# Side-chain replacements in a minibinder against a putative lumazine-binding protein

The target was a putative lumazine-binding protein from Bacteroidota.

Target sequence: MKKLVLILALTLCFDCFSQEVENMEVEAVETVVNQFFEALEKQDTVLLKQVAFMEGQIWTVNNTVSPPRHRMRFFTDDLKSLISKNSYLETAKSMDVKIHVGMAMAWVPYEFRLNGEFSHCGVDVFTLVKKEDAWKIVNLSYTIDKEGCDHGV

Starting binder sequence: DDDDDSEYAVKLRVLVDPADGSEPKYRDVYFPKNFNPLKDVNKTVLLEIDGEEKEAIVLSKAHVLFGAEILVKDEDGKEYFVEVDGEDMNKLN

A model of the two together, with the target as the first chain:
Amino acid sequence: MKKLVLILALTLCFDCFSQEVENMEVEAVETVVNQFFEALEKQDTVLLKQVAFMEGQIWTVNNTVSPPRHRMRFFTDDLKSLISKNSYLETAKSMDVKIHVGMAMAWVPYEFRLNGEFSHCGVDVFTLVKKEDAWKIVNLSYTIDKEGCDHGV
Amino acid sequence: DDDDDSEYAVKLRVLVDPADGSEPKYRDVYFPKNFNPLKDVNKTVLLEIDGEEKEAIVLSKAHVLFGAEILVKDEDGKEYFVEVDGEDMNKLN
């Protein structure tokens, strides 16, 4: 009986520890995604370089035209354009993070304001990798929508 | 000098992608002074297509992070997507 109780206690402790580590990693990924939004708002090129691989790709799906259009650019293109007379505010409506070891994905419904006014909404899909104990964005794919901007409660 | 705001004051070399599926090309496009591709619809731009200048009305726009993709329609009814990147956005201000 004591050996069985000890074995059960050890297995419960490992499950709790594993879940706590996963929650910490989810929070770490969420922090990096929020730092990306901060880099846009503050027009902070140093922060952008810290949170994203500059060789990483960005895919845009424009749903405001028919048929929808898509384009690709790199995060280095965003460095060239980040400092602007415009004010940018991207707000996450929610954030759903999936993690598998050294890889993560974040599904982020968003709203974008340009110079204080509503511009568009959509969904951001971030792909992140863990390098030297830090999460970094390697890909961003996102939609540009004018309709369906209430992505839920 | 404010009366000149409707004139084509800013020339940019931008990607022009015909909606009919023709090959996209970098072309000169002339924008009115203070044109804002993130807000302005029903304004006119000037496309240089194969040595001809064509007026085109802006039908729609999309904010693409630091830039814009605008849909324009020329005098012949042909439609083009015009891609203005973030560096070009800074030149329009």

All structures and effects on binding described here were computed, so they are plausible estimates and not measurements.

## Round 1: D17N

Binder D17, on the first strand, formed salt bridges with target R69 and R71. Its replacement, D17N, was predicted to be deleterious, and the variant could not be placed reliably on the target. Asparagine has the shape of aspartate without its charge, which suggests that this parent depended on attraction to the arginines.

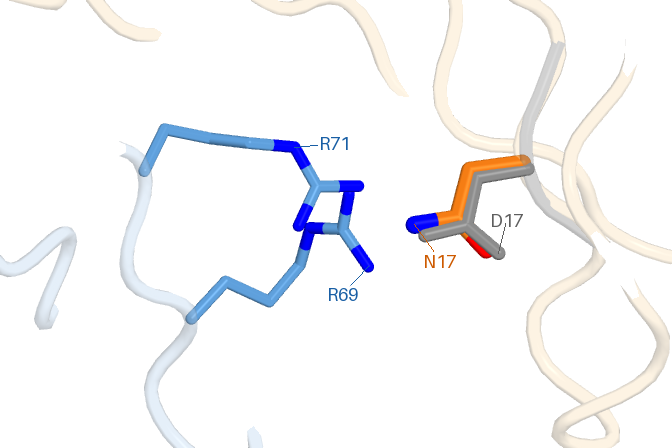
D17N overlaid on the parent's pose near target R69 and R71, with the old side chain gray, the new one orange and target residues blue. Dashes in these pictures mark polar contacts in a single prediction; a bond that most other predictions lack is treated as absent in the text.

## Round 2: D17N and F66I

D17N was paired with F66I, in a binder loop whose phenylalanine lay against target L40, D78, S81, L82 and Y88. The pair was predicted to be deleterious, again with no dependable binding mode. Isoleucine might fill that pocket less well, but D17N alone had behaved similarly, leaving the effect of F66I unknown.

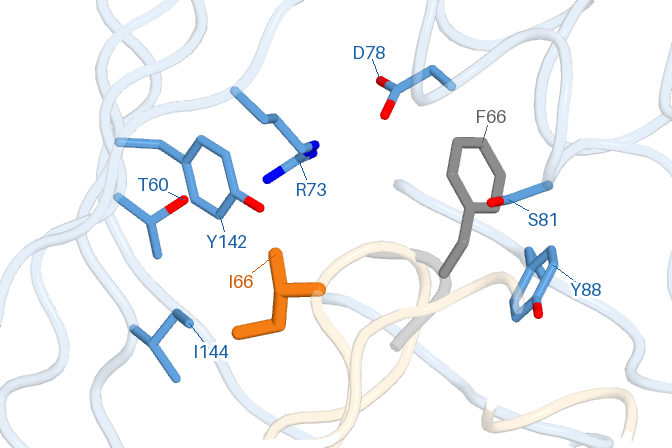
F66I overlaid on the parent's pose, with target R73, D78, S81 and Y88 among the surrounding residues.

## Round 3: H63Y and F81T

These replacements altered binder H63, which rested against target Y88, F112 and H120, and binder F81, which covered target V65 and R69. The combination was predicted to be neutral, and the parent was retained. Y63 kept the histidine's partners and added target L114, while T81 touched only R69. A gain may have offset a loss, or both changes may have mattered little.

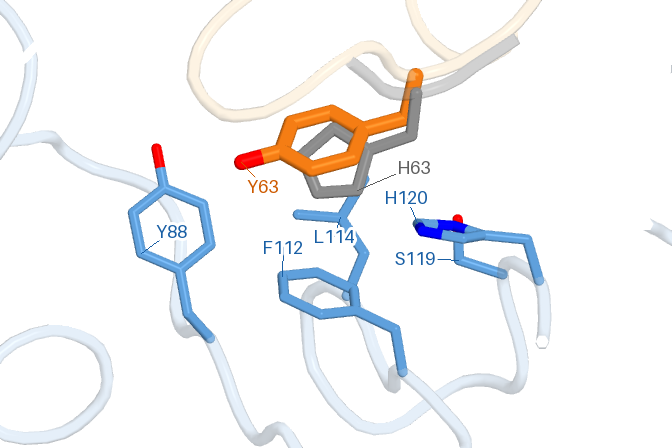
H63Y beside target Y88, F112, L114, S119 and H120.

## Round 4: F81H

F81H changed only the binder's strand 6 ring that covered target V65 and R69. The prediction was neutral, so the starting design remained the parent. Histidine preserved both contacts, suggesting that a smaller, more polar ring could serve here.

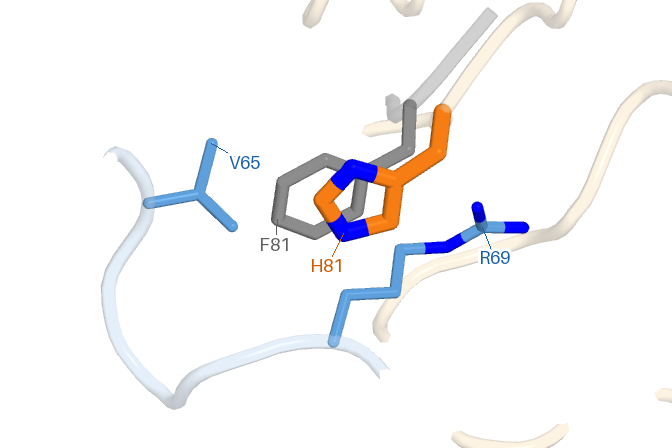
F81H next to target V65 and R69.

## Round 5: L38E and E69D

Binder L38, in a loop, touched target L114. Binder E69, on strand 5, hydrogen-bonded to target N62 and formed a salt bridge with target R69. Together, L38E and E69D were predicted to be beneficial, and both entered the parent.

E38 still touched L114. D69 kept the hydrogen bond and bridged both R69 and R71, while binder D17 lost its bridge to R71. The shorter acid may have sat better among the arginines, although neither replacement was isolated.

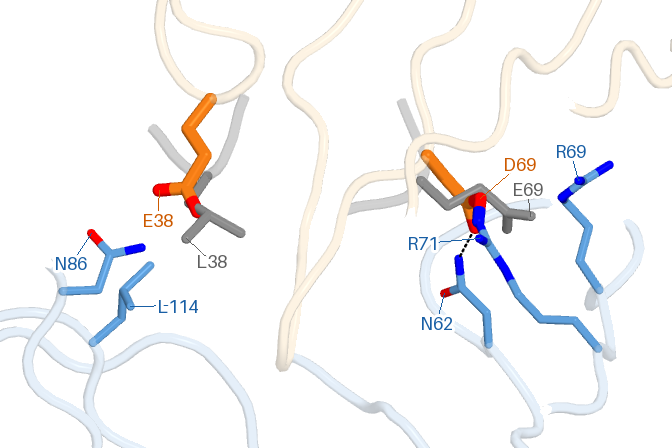
E69D and L38E with target N62, R69, R71, N86 and L114.

## Round 6: H63S and E83W

In the new parent, binder H63 only grazed target I144, whereas binder E83 lay along target R71 and formed salt bridges with it and R69. H63S with E83W was predicted to be deleterious. S63 made marginal contact with target S119 and H120, W83 touched R71 without any charge pairing, and binder D69 lost its hydrogen bond to target N62. Removing the acid was the likelier cause, since the histidine had made so little contact.

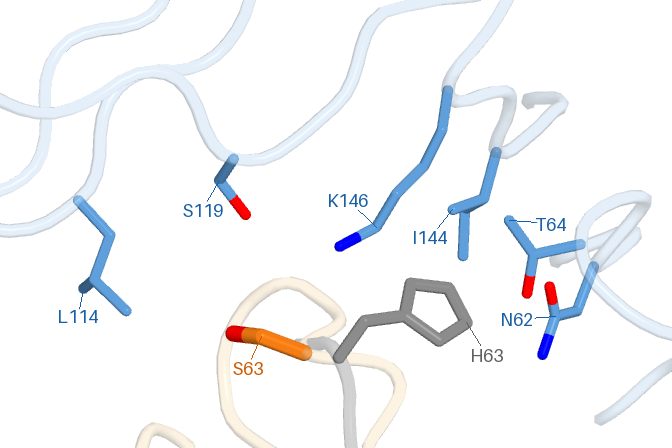
H63S amid target N62, T64, L114, S119, I144 and K146.

## Round 7: D69P and E83A

D69P and E83A replaced the binder acids that bridged target R69 and R71, with D69 also bonding to target N62. The predicted effect was strongly deleterious, and the position of the binder became uncertain. The arginines had lost their main partners, and proline, which lacks an amide hydrogen, may also have distorted the strand.

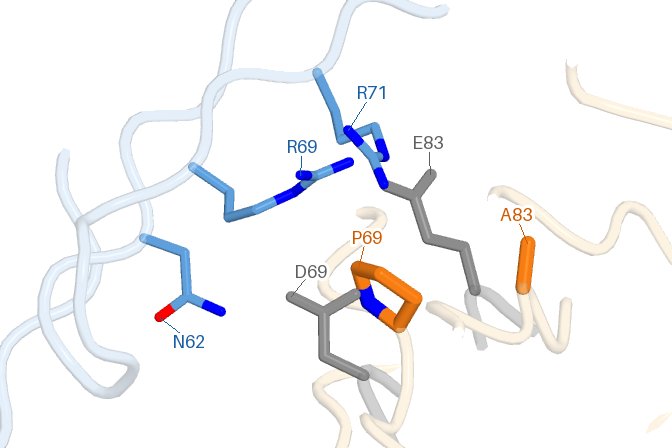
D69P and E83A with target N62, R69 and R71.

## Round 8: V64T

Binder V64, in the loop after strand 4, had no consistent target contact in this parent. V64T was predicted to be beneficial and was carried forward. T64 nestled against target I144 and made a backbone hydrogen bond to Y142, while binder K61 gained one to target K146. Threonine keeps valine's branched shape but adds a hydroxyl, which may have settled the loop where its backbone could meet the target.

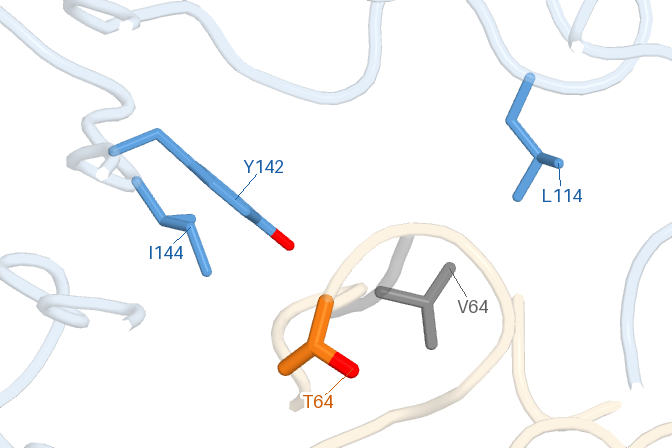
V64T near target L114, Y142 and I144.

## Round 9: E38L

E38L restored the original leucine where binder E38 touched target L114. This reversal was predicted to be deleterious, so glutamate stayed. Leucine still met L114, but the backbone bond from binder K61 to target K146 disappeared. The local contact did not explain the result, which may have reflected a small shift of the whole binder.

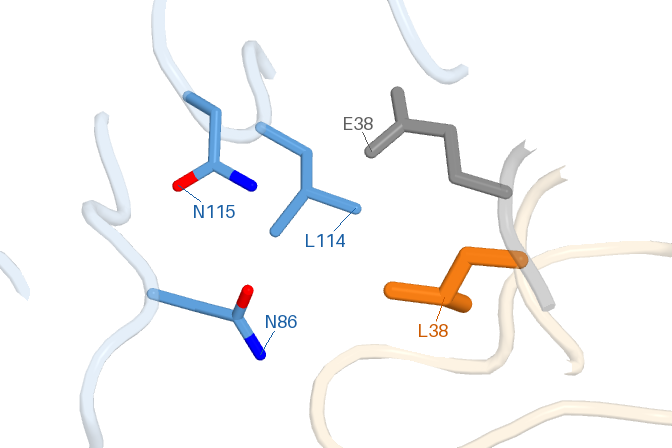
E38L beside target N86, L114 and N115.

## Round 10: K61Q and D69H

Binder K61 was hydrogen-bonded through the backbone to target K146, and binder D69 engaged target N62 and R69. Combining K61Q with D69H was predicted to be strongly deleterious. Q61 kept the backbone bond, but H69 merely brushed N62. Binder E83 also lost its bridge to R69, and binder E87 its contact with target K80. The missing carboxylate at position 69 probably unsettled the network around R69.

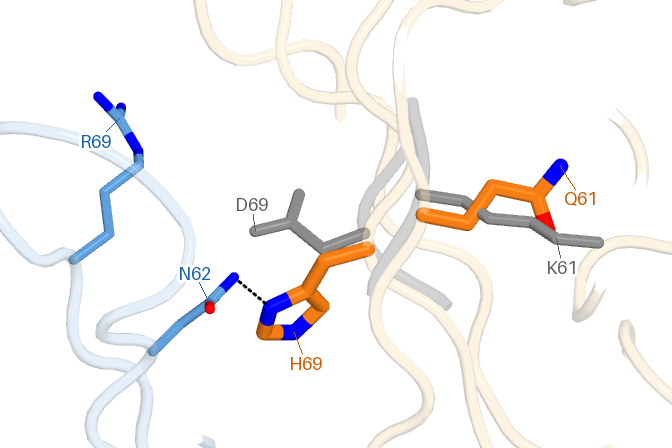
D69H and K61Q, shown with target N62 and R69.

## Round 11: K61Q and E83F

Here K61Q, at the backbone link to target K146, accompanied E83F, at the binder acid bridging target R69 and R71. A strongly deleterious effect was predicted.

Q61 again held its bond, while F83 only leaned on R71. Binder T64, F66 and D69 lost their links to target Y142, Y88 and N62, respectively. New bonds from binder D69 to target R71 and from binder N90 to the target K85 backbone evidently did not compensate. As in round 6, a ring seemed a poor substitute for the acid, though K61Q may have contributed.

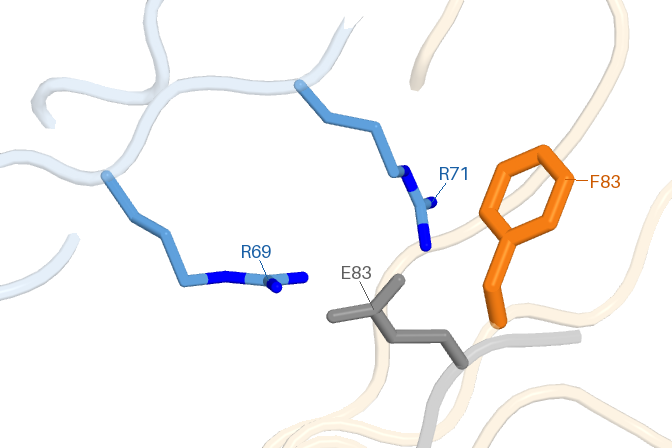
E83F facing target R69 and R71.

## Round 12: F66R and E87A

Binder F66 occupied the pocket formed by target L40, D78, S81, L82 and Y88. Binder E87, on the helix, touched target K80 and made a backbone hydrogen bond to S81. F66R with E87A was predicted to be strongly deleterious, and no trustworthy complex emerged. Burying a charge among leucines and a tyrosine was probably costly even with D78 nearby, but the share due to E87A was unknown.

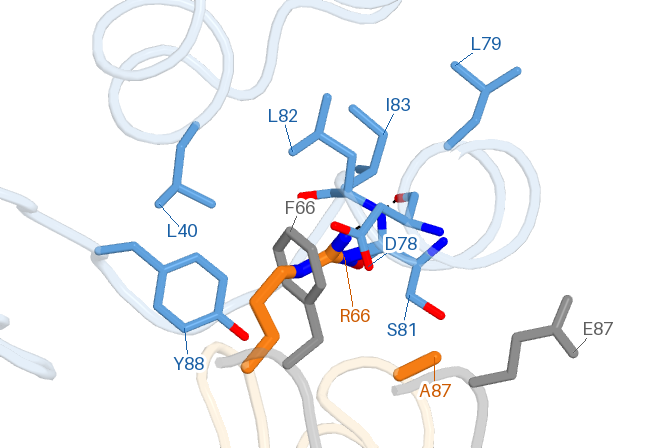
F66R and E87A with target L40, D78, S81, L82, Y88 and their neighbors.

## Round 13: F81L and E87G

F81L changed the binder ring over target V65 and R69, and E87G the helix residue touching target K80 and S81. This pair was predicted to be strongly deleterious. L81 reached only R69, and G87 scarcely met S81. Binder L15 gained contact with target R71, but binder D69 and E83 both lost their bridges to R69. Leucine may have disturbed that arginine, and glycine may have loosened the helix.

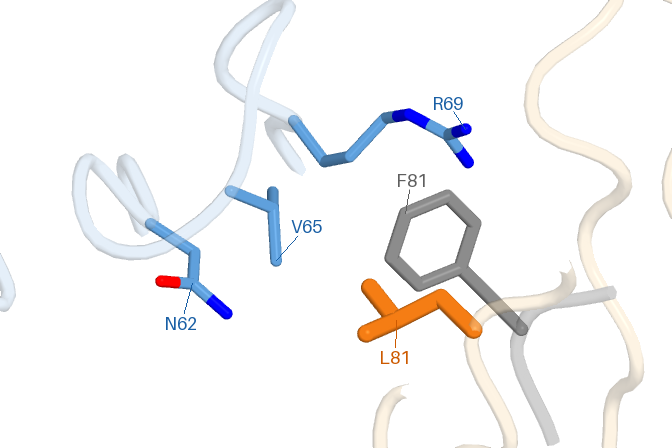
F81L near target N62, V65 and R69.

## Round 14: E38L and D69E

E38L and D69E undid round 5, at the binder residues touching target L114 and target N62 and R69, respectively. The double reversal was predicted to be deleterious. Both positions kept their partners, yet the backbone bonds from binder K61 and T64 to target K146 and Y142 were lost. Since E38L alone had been unfavorable in this parent, the longer acid could not be blamed with confidence.

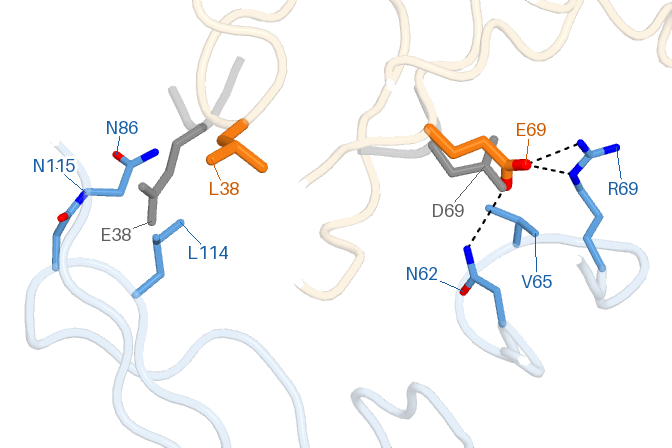
D69E and E38L with target N62, V65, R69, N86, L114 and N115.

## Round 15: L15E and A62S

Binder L15 lightly touched target R71, and binder A62 sat against target T64. L15E with A62S was predicted to be deleterious. E15 nevertheless formed a salt bridge with R71, S62 hydrogen-bonded to target N62 and T64, and binder D17 gained packing against target R69. These contacts did not account for the outcome, though the new polar groups may have paid more to shed water than their bonds returned.

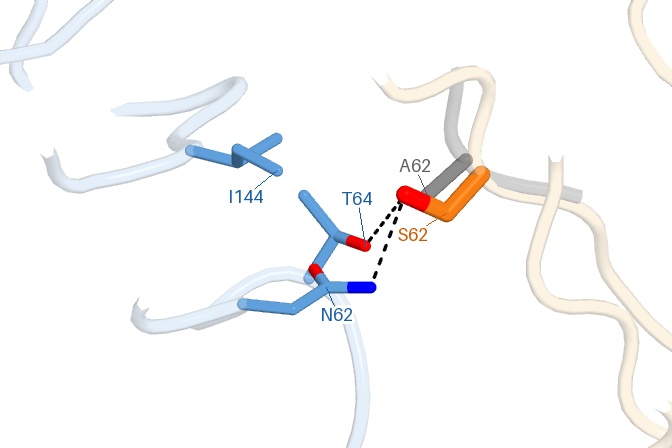
A62S beside target N62, T64 and I144.

## Round 16: K61V and H63V

On binder strand 4, K61 made its backbone bond to target K146 and H63 now touched target L114. K61V and H63V together were predicted to be beneficial, and the variant became the parent.

Both contacts persisted, V63 added a backbone hydrogen bond to target H120, and binder E38 came against target S119. Valine favors extended backbones and may have steadied the strand. Removing a positive charge near K146 could also have helped, but the two replacements were not separated.

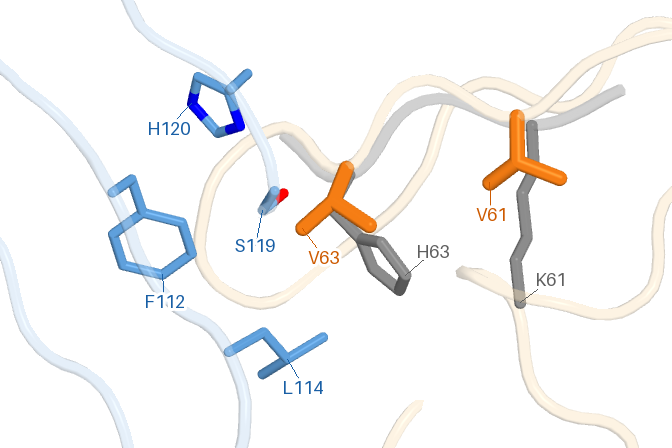
H63V and K61V with target F112, L114, S119 and H120.

## Round 17: D17T and E38L

By now, binder D17 bridged only target R69, and binder E38 touched and hydrogen-bonded to target S119. D17T with E38L was predicted to be beneficial, and both were kept.

T17 only skimmed R69 and R71, whereas L38 spread across target L114, E117 and S119. Leucine had been unfavorable in round 9, but with the valines in place it apparently found a broader surface, and it avoided putting an acid beside E117. The charge at position 17 may have become dispensable because binder D69 and E83 served the arginines. Neither replacement could be credited alone.

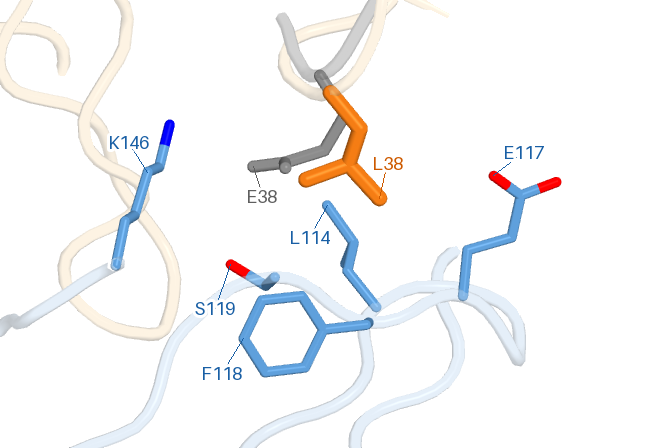
E38L among target L114, E117, F118, S119 and K146.

## Round 18: F81L

F81L was made by itself, at the binder ring that still covered target V65 and R69. It was predicted to be strongly deleterious, and the parent stood. L81 lost V65, and binder D69 and E83 again lost their bridges to R69, despite new bonds from binder T64 and D69 to target R71 and from binder N90 to target K85.

A flat ring may have held R69 toward the acids, consistent with the tolerance of histidine. Threonine had also lost V65 without a net penalty, however, albeit alongside H63Y in the starting design. The problem may therefore have been leucine's particular shape in these later parents.

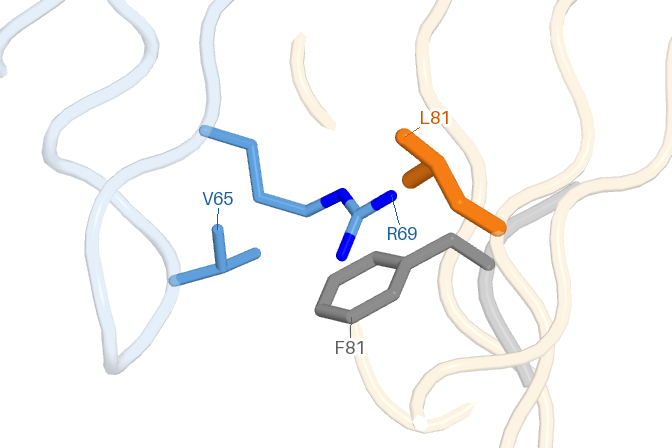
F81L with target V65 and R69.

## The final design and what the target favors

The best design came from round 17 and carried D17T, K61V, H63V, V64T and E69D, with position 38 returned to leucine. Its interface was modelled with confidence, and it was predicted to be a large improvement over the start.

Final binder sequence: DDDDDSEYAVKLRVLVTPADGSEPKYRDVYFPKNFNPLKDVNKTVLLEIDGEEKEAIVLSVAVTLFGADILVKDEDGKEYFVEVDGEDMNKLN

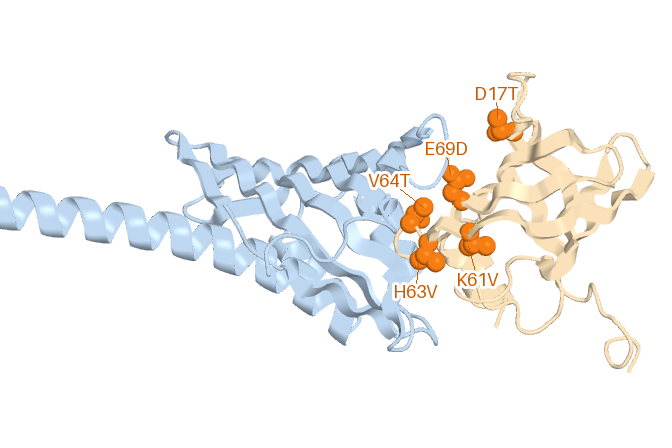
The final complex, with the target pale blue, the binder pale orange and side chains that differ from the start as orange spheres.

The predictions favored acids at binder positions 69 and 83, facing target R69 and R71, with phenylalanine at 81 covering target V65 and R69. Every variant lacking either acid fared worse, although each carried a second replacement. Leucine at 81 was disfavored, and adding an acid at 15 together with serine at 62 did not help.

They also favored small, β-branched residues at binder 61, 63 and 64, where backbone bonds reached target K146, H120 and Y142. Next to these, binder L65 met target L40 and F112, and F66 lay against target D78, S81, L82 and Y88, a pocket that appeared to suit an aromatic ring and not a charge. At the edges, binder K39 paired with target E117 and binder N90 bonded to target S84. Binder positions 17 and 38 depended on context: threonine and leucine were favored there together, once the backbone bonds and the acids around the arginines were in place.